# Side-chain swaps in a minibinder for a bacterial DNA ligase

The target is a DNA ligase from Bradyrhizobium, possibly just one domain of the enzyme. Its binding site combines helices, strands and loops, with exposed hydrophobic side chains lying among charged ones.

Target sequence: MRSFEFCLPTKGTTVPDDADWLHEVKYDGYRLRLERDGDRVRLITRGGYNWASRYPWIVEAACKVRQTQFVLDGEAVVLGVDGVSDFNALHSRKHNHEVQFCAFDILADGGGDVRMLPLSMRKASLERLLARRPEGVFVNPFERGELGPDLFRAACNMGLEGLVSKRRDRPYQPGRSKHWVKVKNRSHPAMEREL

Starting binder, 93 residues: MTREEQIEEISKRLMKLMIEANDKQQTITKEEFEIILGKLEKLLEAASKLATEEQLKFVYQVLEWIEKEKNVKIKNFYLFQAAMILRTVVNRG

Folding the sequences together gives this model.
């Protein structure tokens, strides 16, 4: 039985712009580890609780994936009508049928622990795993490092929370990691919640 | 402008942008691209009945950003976000 501690991003002020980084949208929701083993799916919170019964839509989506054994890292989100995550709708539990799993990493593929692989290889594995795009799950798009500032401008234009920039060549590191840097859109409402 | 006219305009502009992006990149097959366009068209048709004026106004703004953007990767980011907005409109209707 494998232990999968969460990687936690470090706060930053400037989006890195060199080739060593991948950039992806920061959504505001609940961090979940999605674990599938045959017909059994678990949604593990940072506190270690299993929330599978709370989001049966995500469980159903995970069961539509062709592979029957995997572990994903991601965020449960409710997207508002403007495409921006709506944490109040998520927290209220009145919109559970709208909750989606935004997958951004893969920790186990088939029966194999892949956390020691570079992020770029884990991203490729994640995209292959979810190539059929079951309803209720999406892969968080990412862009190469040189595009970081341009992507950040675009995310801010859309009113999104910001970006998480990740070293493309590093293994998955449990706990606080300097290889995952979050830079927030200062005008986004979620800034008020992170006092 | 009627709701139907607004959706038709949005559809035409999005289709044009998707075609231009695909022609420059050619990262997927012609068959795969046609499937994506068909799904987008069905999504727009469903959204035409459910979208509020505020949502449509935001989609127009996103189209303006896409049309001004020179970098294909950033255009694709905006296109992805636009698709998520439309899908959310349909799912909440």
């Amino acid at each position: 039985m494998r232990s999968f501690e969460f990687c936690l991003p470090t706060k930053g002020t400037t989006v890195p712009d060199d080739a060593d980084w991948l950039h992806e949208v920061k959504y505001d929701g609940y961090r979940l580890r999605l674990e599938r083993d045959g017909d059994r799916v678990r949604l593990i919170t940072r506190g270690g609780y299993n929330w599978a019964s709370r989001y049966p839509w995500i469980v159903e989506a995970a069961c539509k994936v062709r592979q029957t054994q995997f572990v994903l890292d991601g965020e449960a989100v409710v997207l508002g009508v403007d495409g921006v995550s709506d944490f109040n709708a998520l927290h209220s539990r009145k919109h559970n049928h709208e909750v989606q799993f935004c997958a951004f990493d893969i920790l186990a593929d088939g029966g194999g622990d892949v956390r020691m692989l570079p992020l770029s290889m884990r991203k490729a594995s994640l995209e292959r795993l979810l190539a059929r795009r079951p309803e209720g799950v999406f892969v968080n798009p990412f862009e190469r490092g040189e595009l970081g500032p341009d992507l950040f401008r675009a995310a801010c234009n859309m009113g999104l929370e910001g970006l998480v920039s990740k070293r493309r060549d590093r293994p998955y590191q449990p706990g606080r990691s300097k290889h995952w840097v979050k830079v927030k859109n200062r005008s986004h409402p979620a800034m008020e919640r992170e006092l | 402008m009627t709701r139907e006219e607004q959706i038709e305009e949005i559809s035409k502009r999005l289709m044009k942008l998707m075609i231009e992006a695909n022609d420059k990149q050619q990262t997927i097959t012609k068959e795969e691209f046609e499937i994506i366009l068909g799904k987008l068209e069905k999504l727009l048709e469903a959204a035409s009945k459910l979208a509020t004026e505020e949502q449509l106004k935001f989609v127009y703004q996103v189209l303006e950003w896409i049309e001004k953007e020179k970098n294909v990767k950033i255009k694709n980011f905006y296109l992805f976000q636009a698709a998520m907005i439309l899908r959310t409109v349909v799912n909440r209707g």

At the start, the binder's fourth helix makes most of the contacts, supported by the third. Binder Phe77 and Tyr78 sit against the target helix carrying Ala154 and Met158, while binder Met84, Ile85 and Thr88 follow the target loop from Leu79 to Asp82.

Each candidate adds swaps to the parent, the best design so far. Every structure here, and every gain, loss or tie, is computed rather than measured.

1. What do the conservative swaps I85L/T88S/V89I do in the fourth helix? Prediction: binding improves, and this candidate becomes the parent. Where binder Thr88 rests against target Gly80 and Val81, Ser88 hydrogen-bonds to the backbone of both and of Leu79. Binder Leu85 keeps the contact with target Asp82, Ile89 grazes target Val81, and binder Arg92 gains a salt bridge to target Asp86. A small hydroxyl side chain may fit this loop better, though the swaps share the credit.

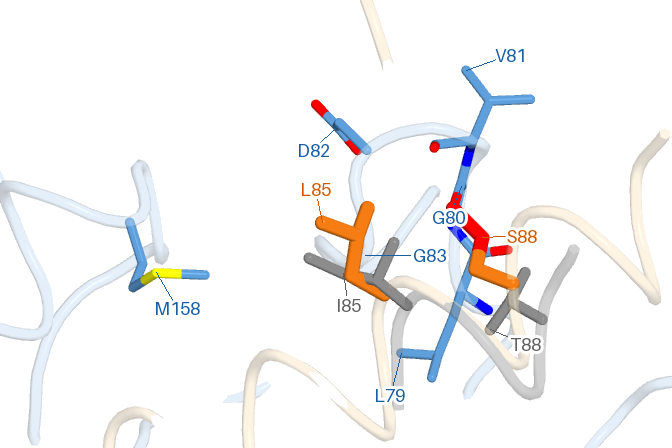
T88S and I85L beside target Leu79 to Gly83, with old side chains in gray, new ones in orange and target residues in blue. Only one of the repeated predictions is pictured each time, with dashes for its possible hydrogen bonds; the text follows the consensus of the predictions, so the two can differ.

2. How does V62T/S88T/I89V fare? Prediction: it greatly impairs binding, so the parent stays. Binder Thr88 touches target Gly80 but lacks serine's backbone hydrogen bonds, and Val89 loses the faint contact with target Val81. In the binder's third helix, Thr62 still meets target Met158, now placing a polar group near a greasy one. Either that mismatch or the lost bonds could contribute.

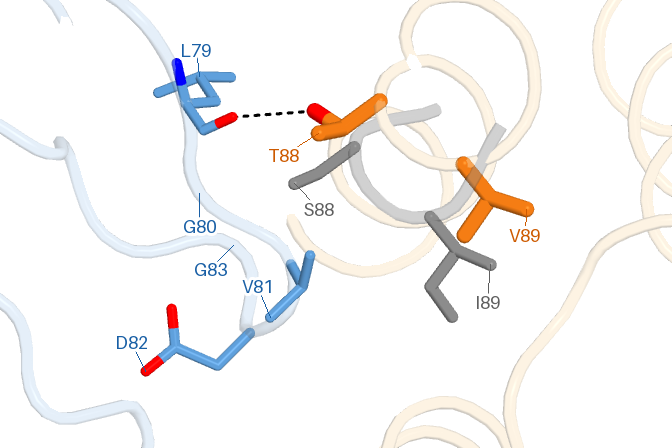
S88T and I89V along the target loop from Leu79 to Gly83.

3. What follows from Q81R/R92M, both in the fourth helix? Prediction: the pair improves binding and is carried forward. Binder Arg81 lies against target Met158 and Leu160, as glutamine does, while Met92 gives up arginine's contacts, including salt bridges to target Asp86 and Glu98. The binder also shifts, bringing its first helix into play: its Met15 meets target Glu135, and its Met18 and Ile19 meet target Phe138. This added surface may outweigh the losses.

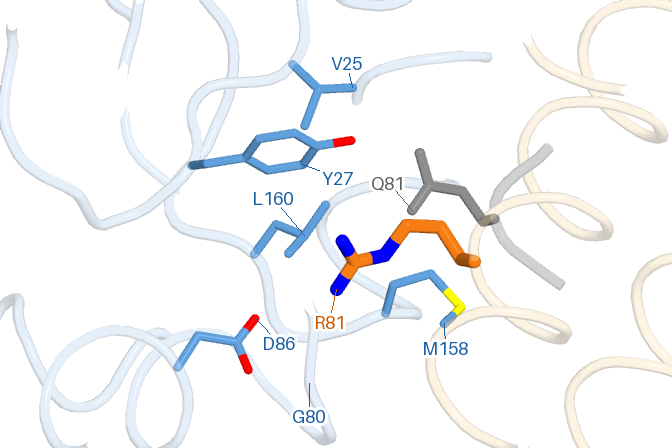
Q81R near target Tyr27, Asp86, Met158 and Leu160.

4. What is the effect of I19Q/S88L? Prediction: binding is severely impaired, and both swaps are dropped. Binder Ile19 leans on target Phe138, whereas polar Gln19 only brushes target Arg133; binder Met18 and Asn22 leave that ring too. At binder position 88, leucine trades a contact with target Gly80 for Leu79 and Val81. Uncovering the ring and crowding the loop are both plausible costs.

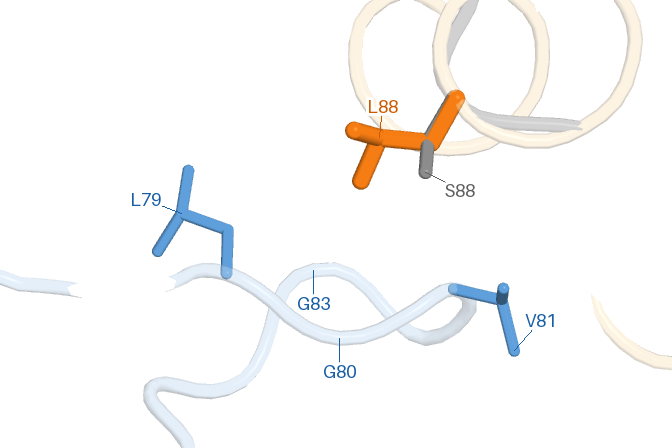
S88L beside target Leu79, Gly80 and Val81, with the parent laid onto the candidate's pose.

5. Where does M18W/Q25L/M84F lead? Prediction: it impairs binding, leaving the parent in place. Binder Trp18 stays on target Phe138, and Phe84 reaches target Gln100 as well as Leu79. In a binder loop, however, Gln25 hydrogen-bonds to the target backbone at Val139 and Phe142, while Leu25 keeps only the contact with target Pro141. Leucine's side chain cannot satisfy backbone polar groups, which may explain part of the decline.

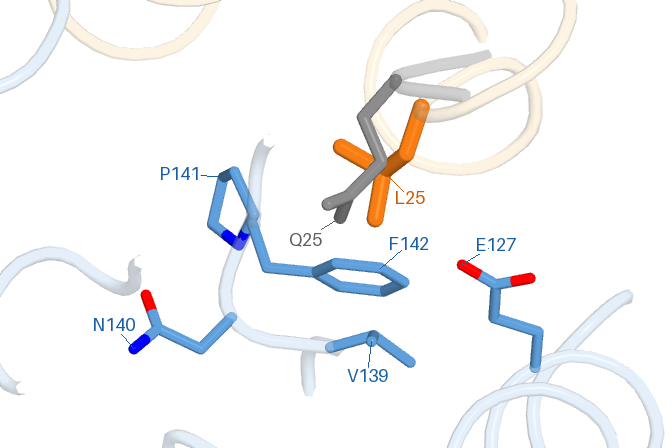
Q25L next to target Val139, Asn140, Pro141 and Phe142.

6. What happens with M84W/M92R? Prediction: improved binding makes this the new parent. Binder Met84 touches only target Leu79, but the broad ring of Trp84 spreads across target Tyr27, Val77, Leu79, Gln100 and Cys102. Near the end of the same helix, Arg92 recovers its salt bridges to target Asp86 and Glu98. Fuller packing and complementary charge probably both help.

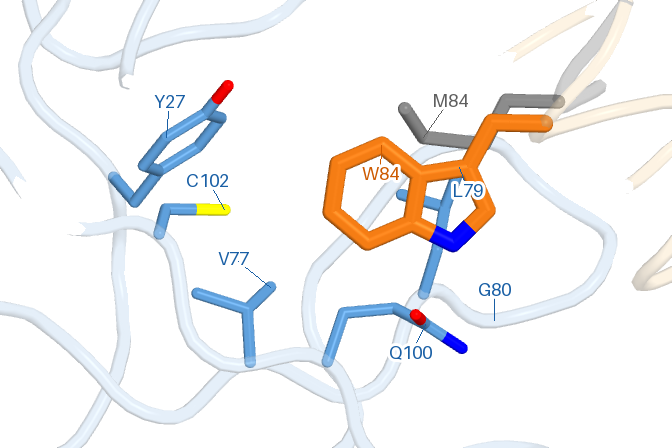
M84W among target Tyr27, Val77, Leu79, Gln100 and Cys102.

7. How does F58R/R87K compare? Prediction: binding is about the same, and the parent is retained. In the binder's third helix, Phe58 rests on target Gly83 and Met158; Arg58 instead hydrogen-bonds to the target backbone at Asp82, Asn157 and Met158. Binder Lys87 loses arginine's glancing contacts with target His97, Glu98 and Gln100. The new polar bonds may roughly repay the lost packing.

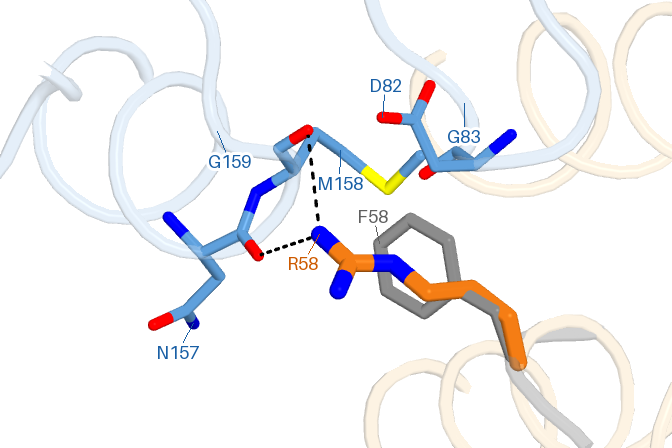
F58R near target Asp82, Gly83, Asn157 and Met158.

8. What does K30D/W84M do? Prediction: this candidate impairs binding and is set aside. Binder position 30, in the second helix, has no lasting target contact as either lysine or aspartate. Binder Met84 retreats from tryptophan's wide footprint to target Leu79 alone. That is the likelier cause, although an indirect effect of the charge reversal cannot be excluded.

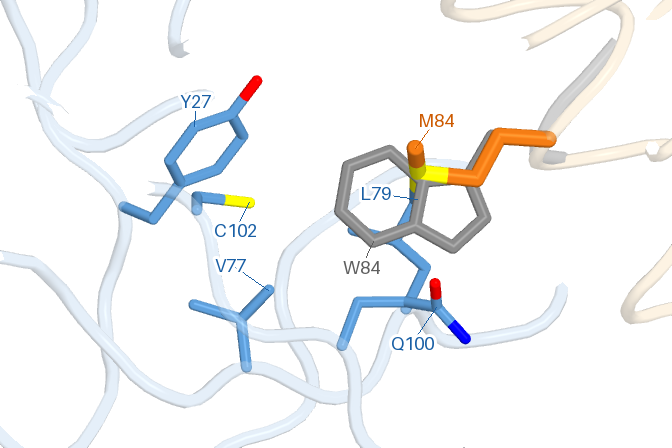
W84M with target Tyr27, Val77, Leu79, Gln100 and Cys102.

9. What comes of Y78M/W84L? Prediction: binding is greatly impaired, and the parent stands. In the parent, Tyr78 nestles against target Ala154 and Met158 and hydrogen-bonds to Asn157, while binder Trp84 covers the patch around target Val77. The candidate cannot be placed reliably on the target, so its contacts are unknown. Removing both rings may deprive the fourth helix of its anchors.

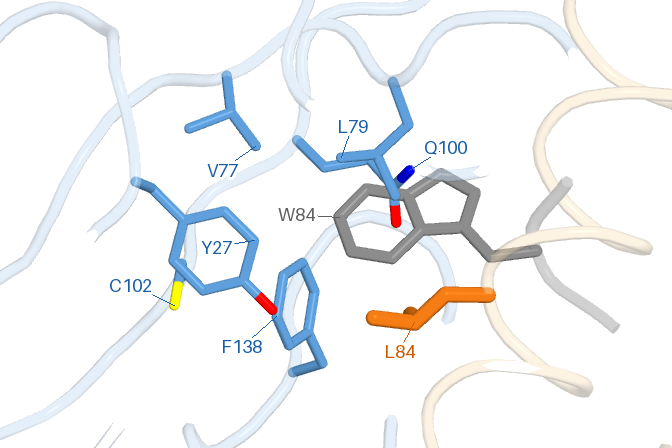
W84L shown with target Tyr27, Val77, Leu79 and Phe138.

10. How does the binder respond to F58R/W65F/N91H? Prediction: binding is essentially unchanged, and none of the swaps is kept. Binder Arg58 again exchanges packing for hydrogen bonds, here to the target backbone at Asp82 and Asn157. The smaller ring of binder Phe65 keeps target Asn157 but loses Met158, while binder His91 sits more fully against target Glu98 than asparagine does. These gains and losses may cancel.

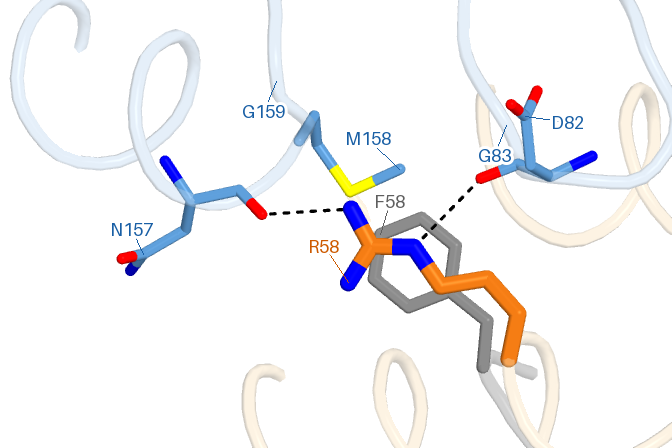
F58R beside target Asp82, Gly83 and Asn157 to Gly159.

11. What about R81Q/N91H? Prediction: the pair sharply impairs binding and is discarded. Binder Gln81 still touches target Met158 and Leu160, and His91 again settles against target Glu98. Farther away, binder Met15 and Ile19 lose target Glu135, and binder Met18 loses target Phe138. Since N91H also appears in the neutral candidate 10, suspicion falls on R81Q. Arginine may support the pose that engages the first helix, though its own contacts do not show how.

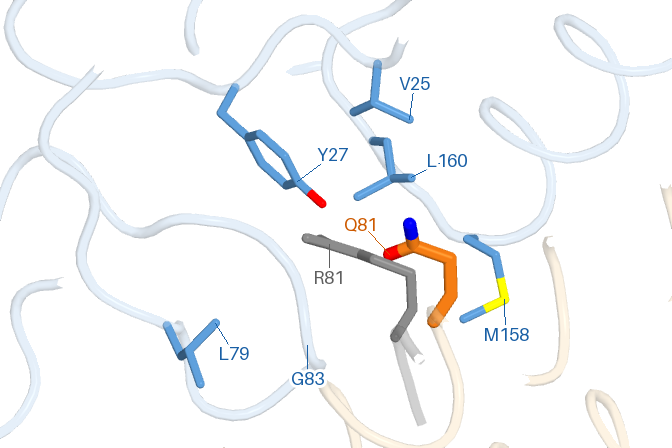
R81Q near target Val25, Tyr27, Met158 and Leu160.

12. What results from I28V/I89V? Prediction: binding holds about level, so the parent continues. Each swap trims one carbon. Binder position 28 lies in a loop with no persistent target contact either way, and binder Val89 reaches target Val81 just as isoleucine does. This tolerance suggests that I89V is not the main problem in candidate 2, although the parent differs.

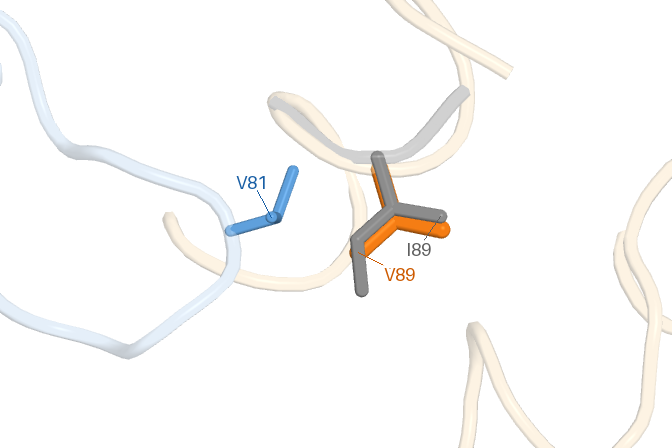
I89V next to target Val81.

13. How does Q6R/L40F/R87K turn out? Prediction: there is no appreciable change in binding, and the parent is kept. Binder positions 6 and 40, in the first and second helices, stay out of the interface. Binder Arg87 skims target His97, Glu98 and Gln100, and Lys87 skims only His97. Such marginal contacts appear to matter little.

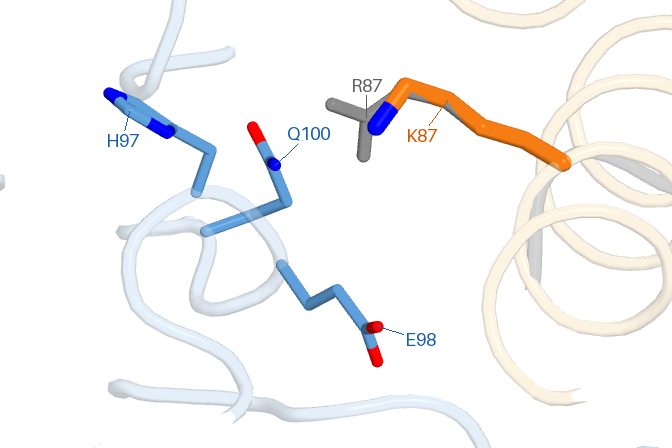
R87K alongside target His97, Glu98 and Gln100.

14. What does W84Y/S88R bring? Prediction: it impairs binding and is not adopted. Binder Tyr84 touches target Leu79 and bonds to its backbone, but abandons the rest of tryptophan's patch. Binder Arg88 preserves serine's bond to that backbone, adding contact with target Val81 and a salt bridge to Glu98. The extra polar links seem unable to make up for the smaller ring, though bulk at position 88 could also hurt.

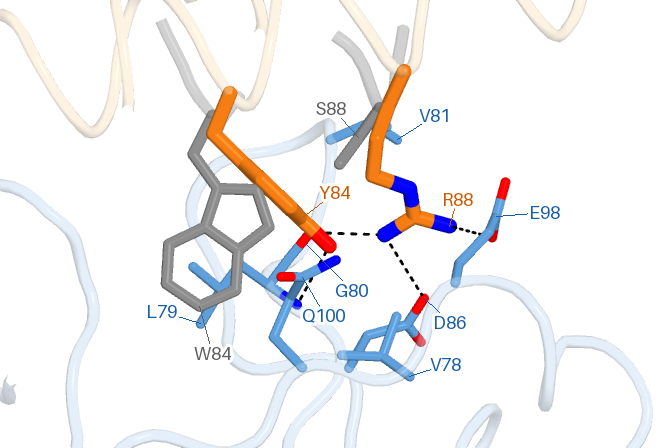
W84Y and S88R near target Leu79, Val81, Glu98 and Gln100.

15. What is the outcome of I19L/Y78R? Prediction: binding is heavily impaired, and the parent remains. The parent's Ile19 lies against target Glu135 and Phe138, and its Tyr78 against target Ala154, Asn157 and Met158. No dependable arrangement emerges for the candidate, so contacts cannot settle the cause. Arginine may suit tyrosine's largely nonpolar seat poorly, but I19L could contribute too.

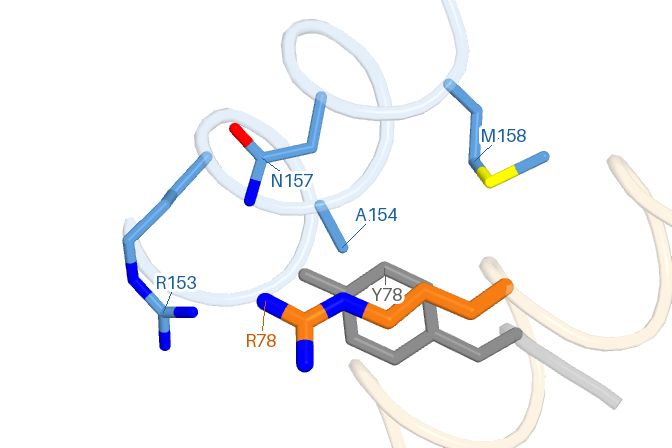
Y78R near target Arg153, Ala154, Asn157 and Met158, with the candidate laid onto the parent's pose.

The best design overall is candidate 6, which differs from the start by Q81R/M84W/I85L/T88S/V89I. It is predicted to bind far better than the starting binder, and its interface is modelled with confidence.

Final sequence: MTREEQIEEISKRLMKLMIEANDKQQTITKEEFEIILGKLEKLLEAASKLATEEQLKFVYQVLEWIEKEKNVKIKNFYLFRAAWLLRSIVNRG

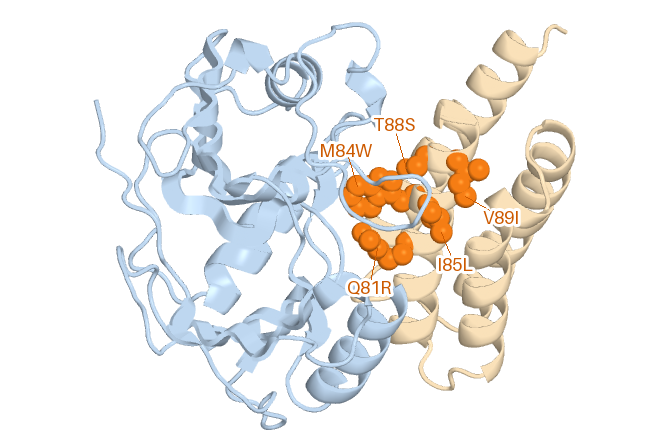
The final complex, with the target in pale blue, the binder in pale orange and side chains that differ from the start as orange spheres.

For this target, the predictions favor an aromatic core on the binder's fourth helix. Binder Trp84 covers the patch from target Tyr27 and Val77 to Gln100 and Cys102, while binder Tyr78 combines packing with a hydrogen bond to target Asn157. Binder Phe77 and Phe80, never varied, complete that face.

Around this core, the favored binder has arginine at 81 beside target Met158 and Leu160, a small serine at 88 to bond with the target Leu79 backbone, and arginine at 92 facing target Asp86 and Glu98. It also keeps hydrophobic Met15, Met18 and Ile19 over target Phe138, and polar Gln25 against the nearby target backbone.

The predictions argue against shrinking binder Trp84, replacing Tyr78 or Arg81, enlarging Ser88, making position 19 polar or removing the amide at 25, though each lesson comes from combined swaps. Binder positions 58, 87 and 89 appear more forgiving.